The target is a DUF6916 domain-containing protein from Flavobacterium.

Target sequence: MDITLLSVNNFNSLLNTIFVIKISEEVQLDAELISATEFNSYSPLERTPFSLVFRTQQKDEYYEQGIFTVIHPQEGNLELFLTPLGFDEVGMKYEAVFS

Starting minibinder sequence: HDTPEEKRKKAEIKKLKPEALGLFREIIKIVYAEKDLDKAHEIKRQGQMLMNIILGSNEAKFYEEVKLNVQGLKEIIKNN

Predicted starting complex, target first:
Amino acid sequence: MDITLLSVNNFNSLLNTIFVIKISEEVQLDAELISATEFNSYSPLERTPFSLVFRTQQKDEYYEQGIFTVIHPQEGNLELFLTPLGFDEVGMKYEAVFS
Amino acid sequence: HDTPEEKRKKAEIKKLKPEALGLFREIIKIVYAEKDLDKAHEIKRQGQMLMNIILGSNEAKFYEEVKLNVQGLKEIIKNN
Repeated sequence: MDITLLSVNNFNSLLNTIFVIKISEEVQLDAELISATEFNSYSPLERTPFSLVFRTQQKDEYYEQGIFTVIHPQEGNLELFLTPLGFDEVGMKYEAVFS
Repeated sequence: HDTPEEKRKKAEIKKLKPEALGLFREIIKIVYAEKDLDKAHEIKRQGQMLMNIILGSNEAKFYEEVKLNVQGLKEIIKNN
């Protein structure tokens, strides 16, 4: 899928649904899409920049930033650059930023 | 099928992806050294926006945009 064609609207209907983050061939994490938010910044595309936040059930461990396959069972997959944001009461949050 | 020029551009895009990953690791060092947390977060987000464009683009028609975004990563490093 070509991520340069996506907008925040592609993800609004997927809020609170479960994605899978494929960390490696052997390690996968369930993650809830908890936000999809536009923000003001420079963008080389005509779309408004936005971020997605995915939240796992990890309580103590987390993975460093990297490129991961992020899979929705109905919508397919994306290769996303995710960075860790921090824990909340549920688990670890990761951010993808789109411009 | 691809023309010779389209094949060259796709090959260049493929080479630019690992270069961009190396540049982003340098940006993360800058982010971790930055004492102003709001500035650090902005630098990180600027780099993340460029990385997603570079890594998400595969078609020859995006070659110039990919090159501009790789240059954008270099500018972040130079300016910080």

All structures and binding outcomes described here are predictions, with no laboratory measurement behind them.

## Variant 1

Asn52→Gln, in the binder's second helix, is predicted to be very helpful. The starting design has no reliable placement on the target, whereas Gln52 hydrogen-bonds to the backbone of target strand residues Glu79 and Phe81 and rests against Leu80. The extra methylene probably lets the amide reach that strand and anchor the helix. This variant becomes the running best.

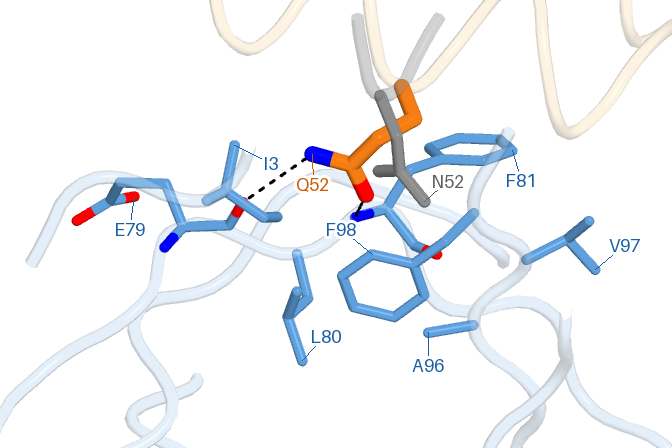
Asn52→Gln, with the old side chain in gray, the new one in orange, and target residues, including Glu79, Leu80 and Phe81, in blue. Throughout, dashed lines are the polar contacts of just the one model drawn; the text counts only contacts that most of the models share.

## Variant 2

In helix 1, Phe24→Ser is predicted to be harmful. The phenyl ring lies against target Gln65, Phe81 and Thr83. Serine hydrogen-bonds to Gln65 and still touches Phe81, but loses Thr83, and several contacts shift elsewhere. The new polar interactions apparently cannot replace the surface buried by a large ring, so Phe24 stays.

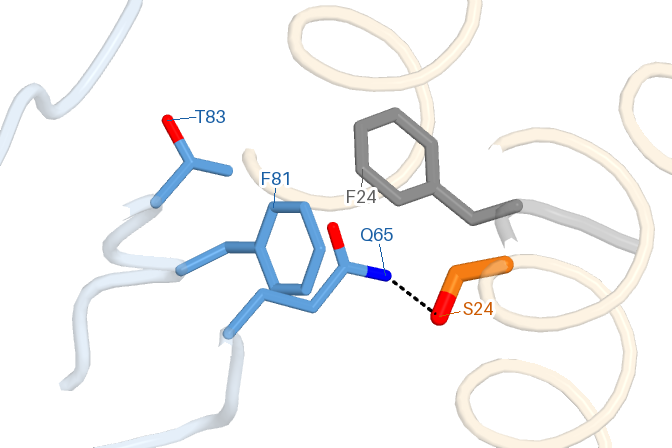
Phe24→Ser beside target Gln65, Phe81 and Thr83.

## Variant 3

Ile28→His, also in helix 1, is predicted to do harm. Isoleucine only grazes target Gln65, and histidine finds no lasting partner. Elsewhere, binder Lys44 gains a hydrogen bond to target Thr83, while binder Arg25 loses its salt bridge to target Glu64 and binder Met49 leaves target Phe98. The local contacts explain little, so the cost may be indirect. Ile28 is kept.

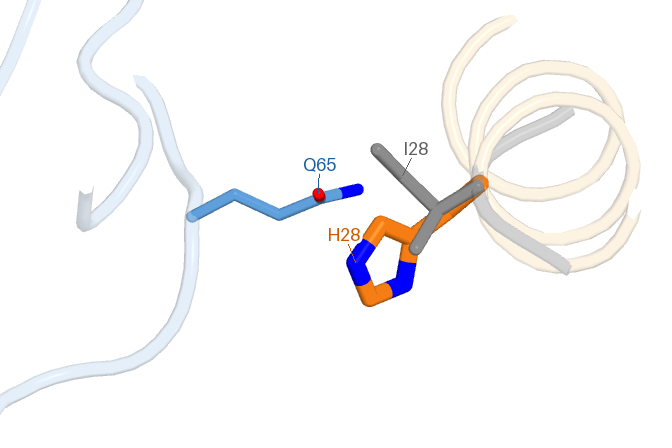
Ile28→His near target Gln65.

## Variant 4

The helix 2 combination Arg45→Leu/Gln52→Asn/Leu55→Ala is predicted to be highly helpful. Leu45 gives up arginine's salt bridge to target Glu95, keeps the contact with Phe39 and adds Val97. Asn52 hydrogen-bonds to the target backbone at Phe81 and Val97, where glutamine used Glu79 and Phe81. Ala55, although smaller than leucine, retains target Ile67 and Phe81 and adds Leu80.

Binder Lys17 and Leu21 also gain contact with target Ile67, suggesting that shorter side chains let both helices settle closer. No single substitution can take the credit, but since Asn52 restores the starting residue, the advantage over the starting design must come from Leu45, Ala55 or both. All three substitutions pass into the new running best.

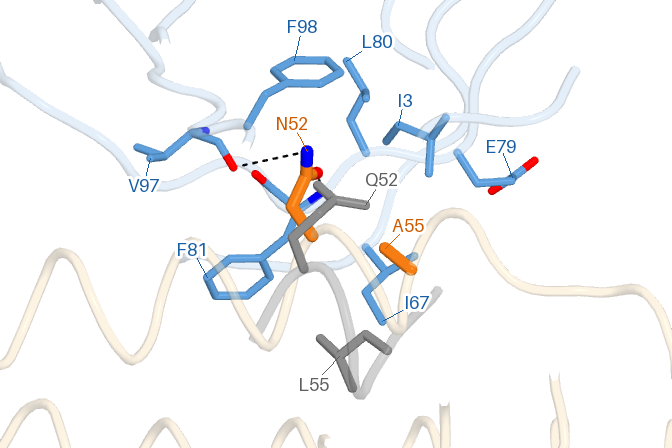
Gln52→Asn/Leu55→Ala among target residues including Ile67, Leu80, Phe81 and Val97.

## Variant 5

Tyr32→Arg/Met49→Ala/Asn52→Gln is predicted to be harmless, and the running best stands. Neither residue at position 32, in helix 1, engages the target. In helix 2, Ala49 keeps target Ser99 but loses Val97. Gln52 bonds to the backbone of target Glu79 and Phe81 in place of Phe81 and Val97, while binder Ala55 slips off target Leu80. In this setting, either amide seems able to anchor the helix.

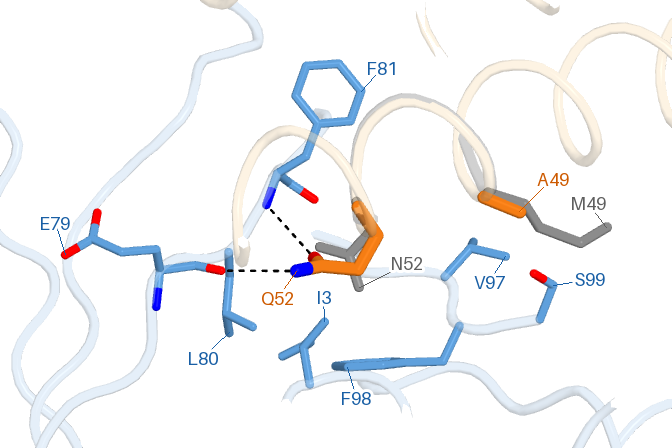
Met49→Ala/Asn52→Gln with target Glu79, Phe81, Val97 and Ser99.

## Variant 6

Ile28→Met is predicted to make no real difference and is not adopted. Like isoleucine, methionine merely brushes target Gln65. Because histidine fares worse here, this peripheral site may prefer an aliphatic, nonpolar side chain for reasons other than direct contact.

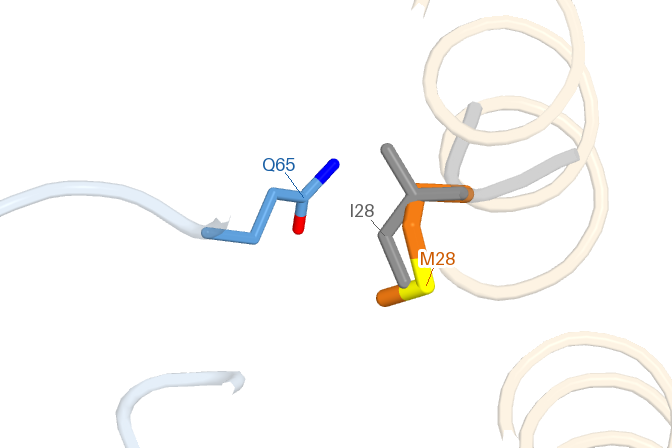
Ile28→Met next to target Gln65.

## Variant 7

The substitution Leu45→Thr is predicted to be harmless. Leucine touches target Phe39 and Val97, whereas the shorter threonine reaches only Phe39. Contact with Val97 from this position therefore appears dispensable. With nothing gained, the running best keeps Leu45.

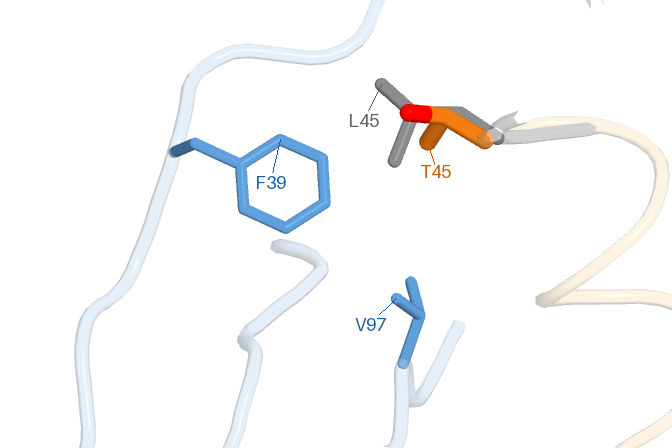
Leu45→Thr with target Phe39 and Val97.

## Variant 8

Together, Arg25→Ile/Leu45→Val/Asn52→Val are predicted to be harmful. In helix 1, Ile25 forfeits the salt bridge to target Glu64 and only skims Gln65. Val45 retains just target Phe39, as the tolerated threonine does. Val52 meets target Ile3, Val97 and Phe98, but has no amide to bond with the strand backbone.

The lost polar interactions are a plausible cause, despite a new salt bridge between binder Lys17 and target Glu79. Valine also suits helices poorly. These effects cannot be separated, and none of the substitutions is kept.

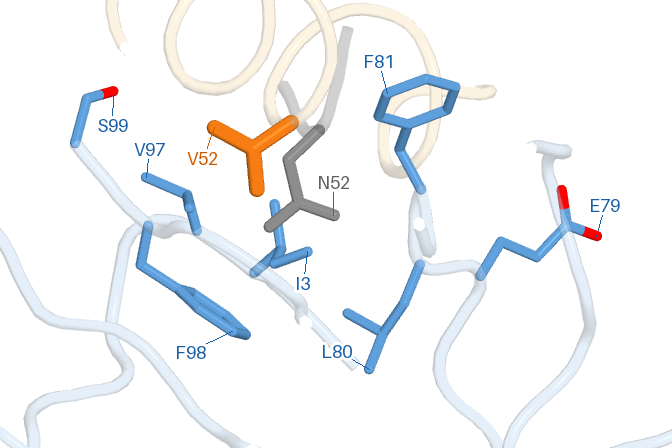
Asn52→Val amid target Ile3, Phe81, Val97 and Phe98.

## Variant 9

In helix 3, Leu68→Ala is predicted to be neutral. Neither side chain makes a sustained contact with the target, and the modelled binder seems to tolerate the lost bulk. The running best is unchanged.

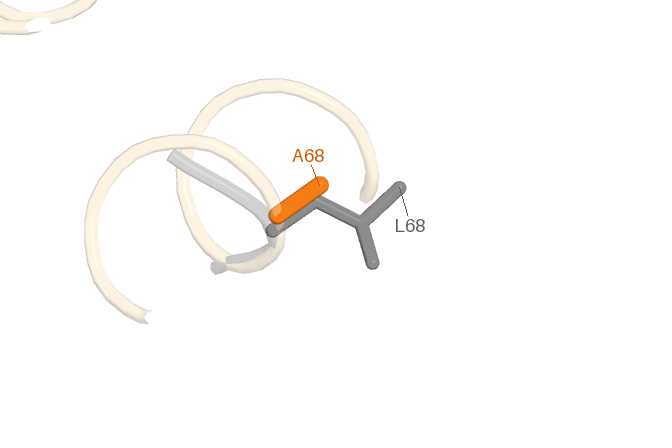
Leu68→Ala, with no target residue near enough to be drawn.

## Variant 10

Leu21→Gln/Phe24→Leu/Gln48→Tyr is predicted to be severely harmful. In the running best, Leu21 and Phe24 of helix 1 flank target Phe81, with Leu21 also covering Gly66 and Ile67, and Phe24 covering Gln65 and Thr83. Gln48, in helix 2, hydrogen-bonds to target Thr83 and Glu95 and leans on Val97.

The variant has no dependable bound structure, so its contacts cannot be read. Added polarity at position 21, a missing ring at 24 and extra bulk at 48 could each contribute. All three are discarded.

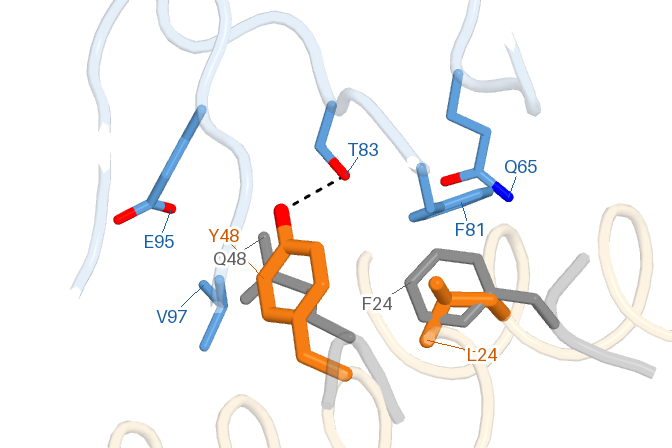
Phe24→Leu/Gln48→Tyr with target Gln65, Phe81, Thr83, Glu95 and Val97.

## Variant 11

Met49→Ile is predicted to be harmless. Both side chains lie against target Val97 and Ser99, so this helix 2 site seems indifferent to whether its nonpolar group is straight or branched. Met49 remains.

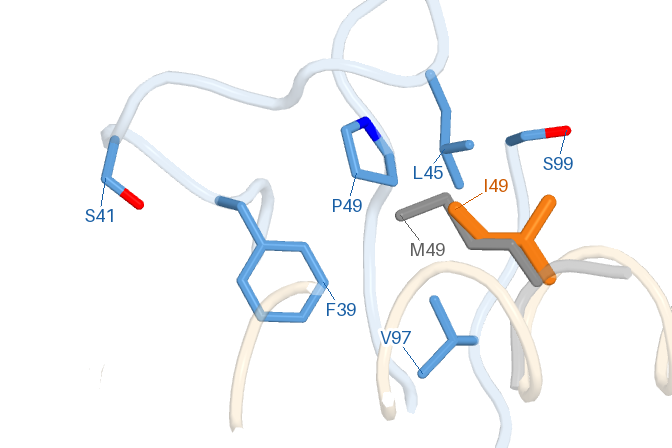
Met49→Ile near target Phe39, Pro49, Val97 and Ser99.

## Variant 12

For Tyr32→Arg/Asn52→Gln/Phe62→Trp, the predicted effect is neutral. Position 32 again stays out of the interface. Gln52 trades the backbone bond to target Val97 for one to Glu79, and binder Ala55 again loses target Leu80. In helix 3, Trp62 reaches target Thr4, where phenylalanine has no stable partner. The added contact brings no evident net benefit, and the running best holds.

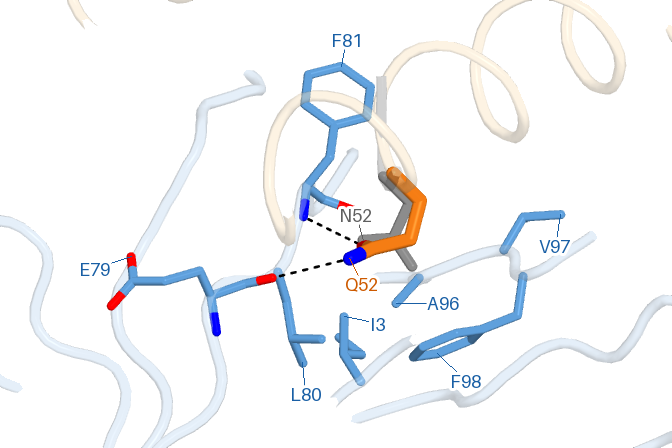
Asn52→Gln alongside target Glu79, Leu80, Phe81, Val97 and Phe98.

## Variant 13

Ile28→Met/Leu45→Ala/Asn52→Gln is predicted to be harmless but is not carried forward. Met28 stays at the fringe by target Gln65, Ala45 keeps target Phe39 while losing Val97, and Gln52 once more bonds to the backbone of target Glu79 and Phe81. Packing thins between binder Gln48 and target Thr83, and between binder Ala55 and target Leu80 and Phe81. The amide anchor may be what makes these losses tolerable.

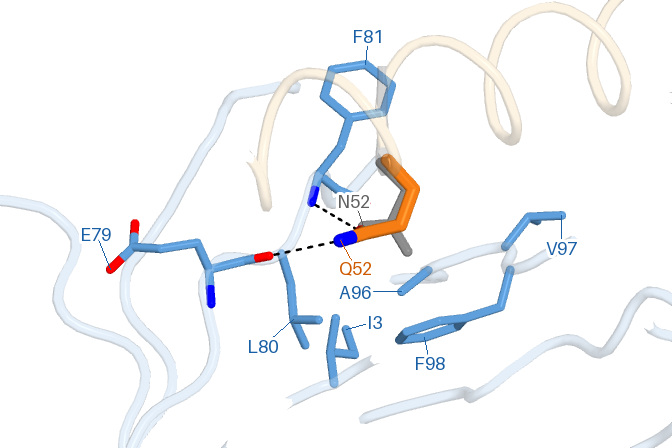
Asn52→Gln facing target Glu79, Leu80, Phe81 and Phe98.

## Variant 14

Glu65→Arg, in helix 3, is predicted to be helpful. Glutamate has no steady partner on the target, but arginine forms a salt bridge with target Asp2. Binder loop residue Glu59 also gains a hydrogen bond to the backbone of target Met1. Replacing a negative charge with a long, positive side chain probably suits the acidic Asp2 and extends the interface along the target's N-terminus. Arg65 joins the running best.

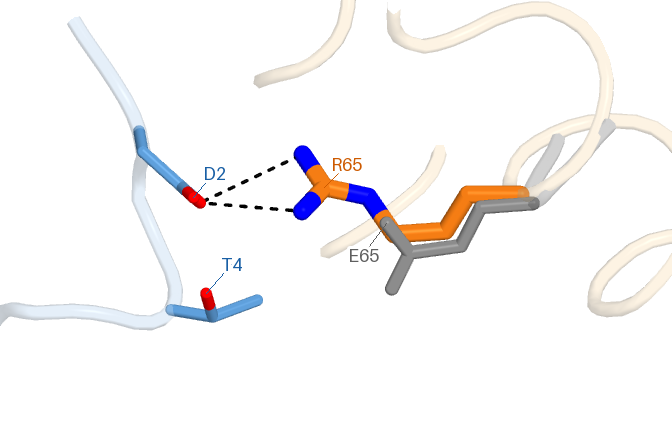
Glu65→Arg with target Asp2 and Thr4.

## Variant 15

Ala55→Tyr is predicted to be very harmful. Alanine's methyl group nestles against target Ile67, Leu80 and Phe81; with tyrosine, the binder can no longer be placed with confidence. A hydrophobic patch might seem to invite an aromatic ring, but helix 2 probably passes too close to leave room for one. Ala55 is retained.

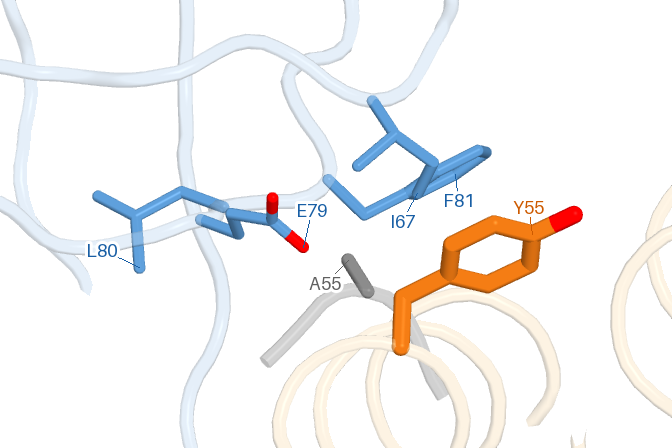
Ala55→Tyr beside target Ile67, Glu79, Leu80 and Phe81.

## Variant 16

The combination Asn52→Leu/Asn58→Lys/Phe62→Arg is predicted to be harmful and is set aside. Leu52 exchanges hydrogen bonds to the backbone of target Phe81 and Val97 for nonpolar contact with Ile3 and Phe98. Loop position 58 scarcely reaches target Glu79 with either residue. Arg62 turns phenylalanine's contact with target Asp2 into a salt bridge.

Binder Gly56 and Glu59 lose their hydrogen bonds to the target backbone, although binder Met49 gains a bond to target Ser99. As with valine, removing the amide at position 52 is a likely cause, but neither variant tests it alone.

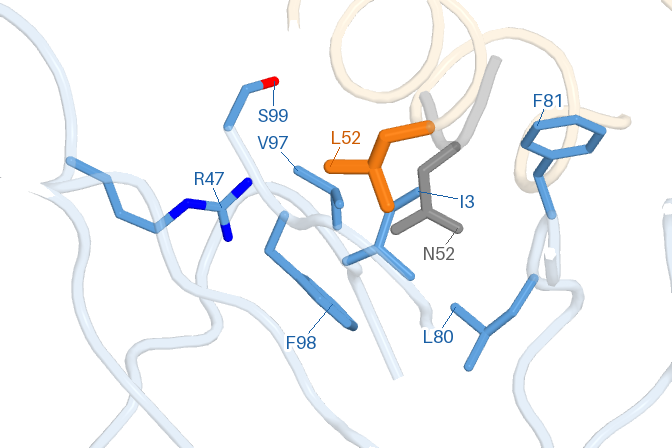
Asn52→Leu among target Ile3, Phe81, Val97 and Phe98.

## Variant 17

Little change is predicted for Leu45→Met. Methionine holds on to target Phe39 and lets go of Val97, just as threonine and alanine do. Side-chain size appears to matter little here, and Leu45 stays.

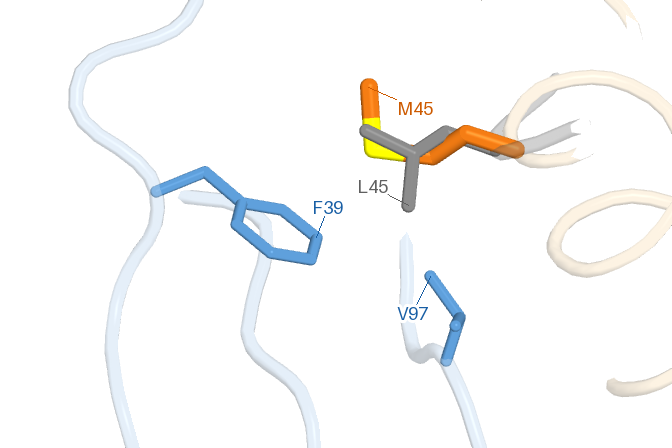
Leu45→Met near target Phe39 and Val97.

## Variant 18

Gly56→Ile, late in helix 2, is predicted to be harmful. Glycine's backbone hydrogen-bonds directly to that of target Glu79. Isoleucine touches target Ile3 instead, and the bond between binder Glu59 and target Met1 also disappears. A branched side chain plausibly holds the backbones apart, and gains elsewhere, including a salt bridge from binder Arg25 to target Glu64, do not compensate. Gly56 is kept.

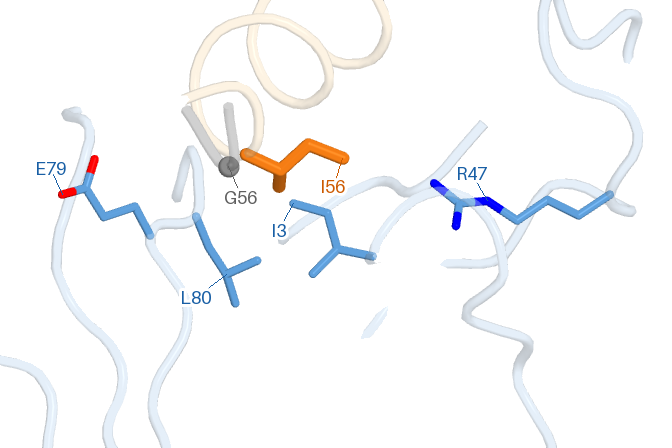
Gly56→Ile with target Ile3, Arg47, Glu79 and Leu80.

## Variant 19

In helix 2, Lys44→Gln is predicted to be harmless. Lysine makes only glancing contact with target Thr83 and Leu85, and glutamine makes none that persists. There is apparently little to lose here, and the running best is unchanged.

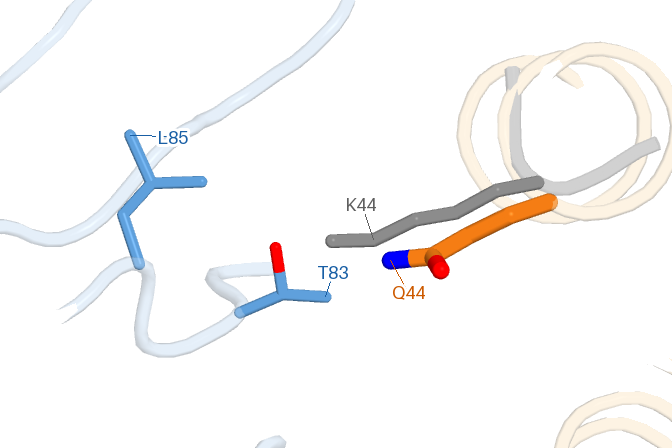
Lys44→Gln near target Thr83 and Leu85.

## What the target asks of a binder

The best design overall is variant 14, which carries Arg45→Leu/Leu55→Ala/Glu65→Arg relative to the starting design and is predicted to be far better than it.

Final sequence: HDTPEEKRKKAEIKKLKPEALGLFREIIKIVYAEKDLDKAHEIKLQGQMLMNIIAGSNEAKFYERVKLNVQGLKEIIKNN

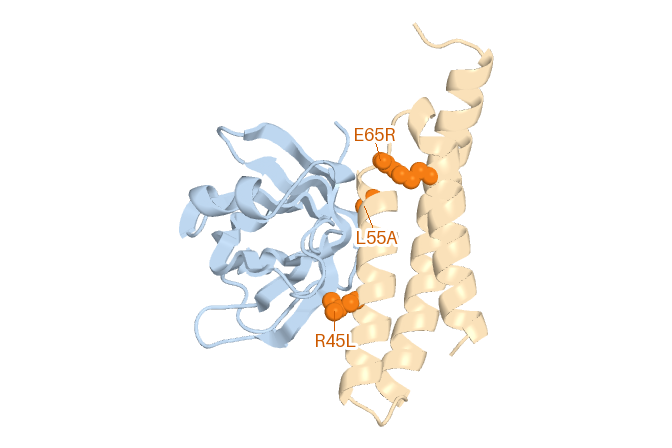
The final complex, with the target in pale blue, the binder in pale orange, and side chains that differ from the start as orange spheres.

The predictions favor a binder whose second helix lies close against the target's strands. Position 52 is best served by an amide that hydrogen-bonds to the backbone around target Phe81; with Leu45 and Ala55 in place, asparagine and glutamine appear comparable. Small residues are favored just beyond it: alanine at 55, against target Ile67, Leu80 and Phe81, and glycine at 56, against the backbone of target Glu79.

Around this core, the models favor an aromatic ring at position 24 and a positive charge at 65, opposite target Asp2. Nonpolar Leu21 and hydrogen-bonding Gln48 also look worth keeping, although neither is tested alone. Binder positions 45 and 49 accept several uncharged side chains, and 32, 44 and 68 tolerate the substitutions tried.

The predictions argue against bulk at 55 or 56, serine at 24, histidine at 28 and, less certainly, a purely hydrophobic residue at 52. On this target, added nonpolar contact seems a poor trade for close approach and backbone hydrogen bonds.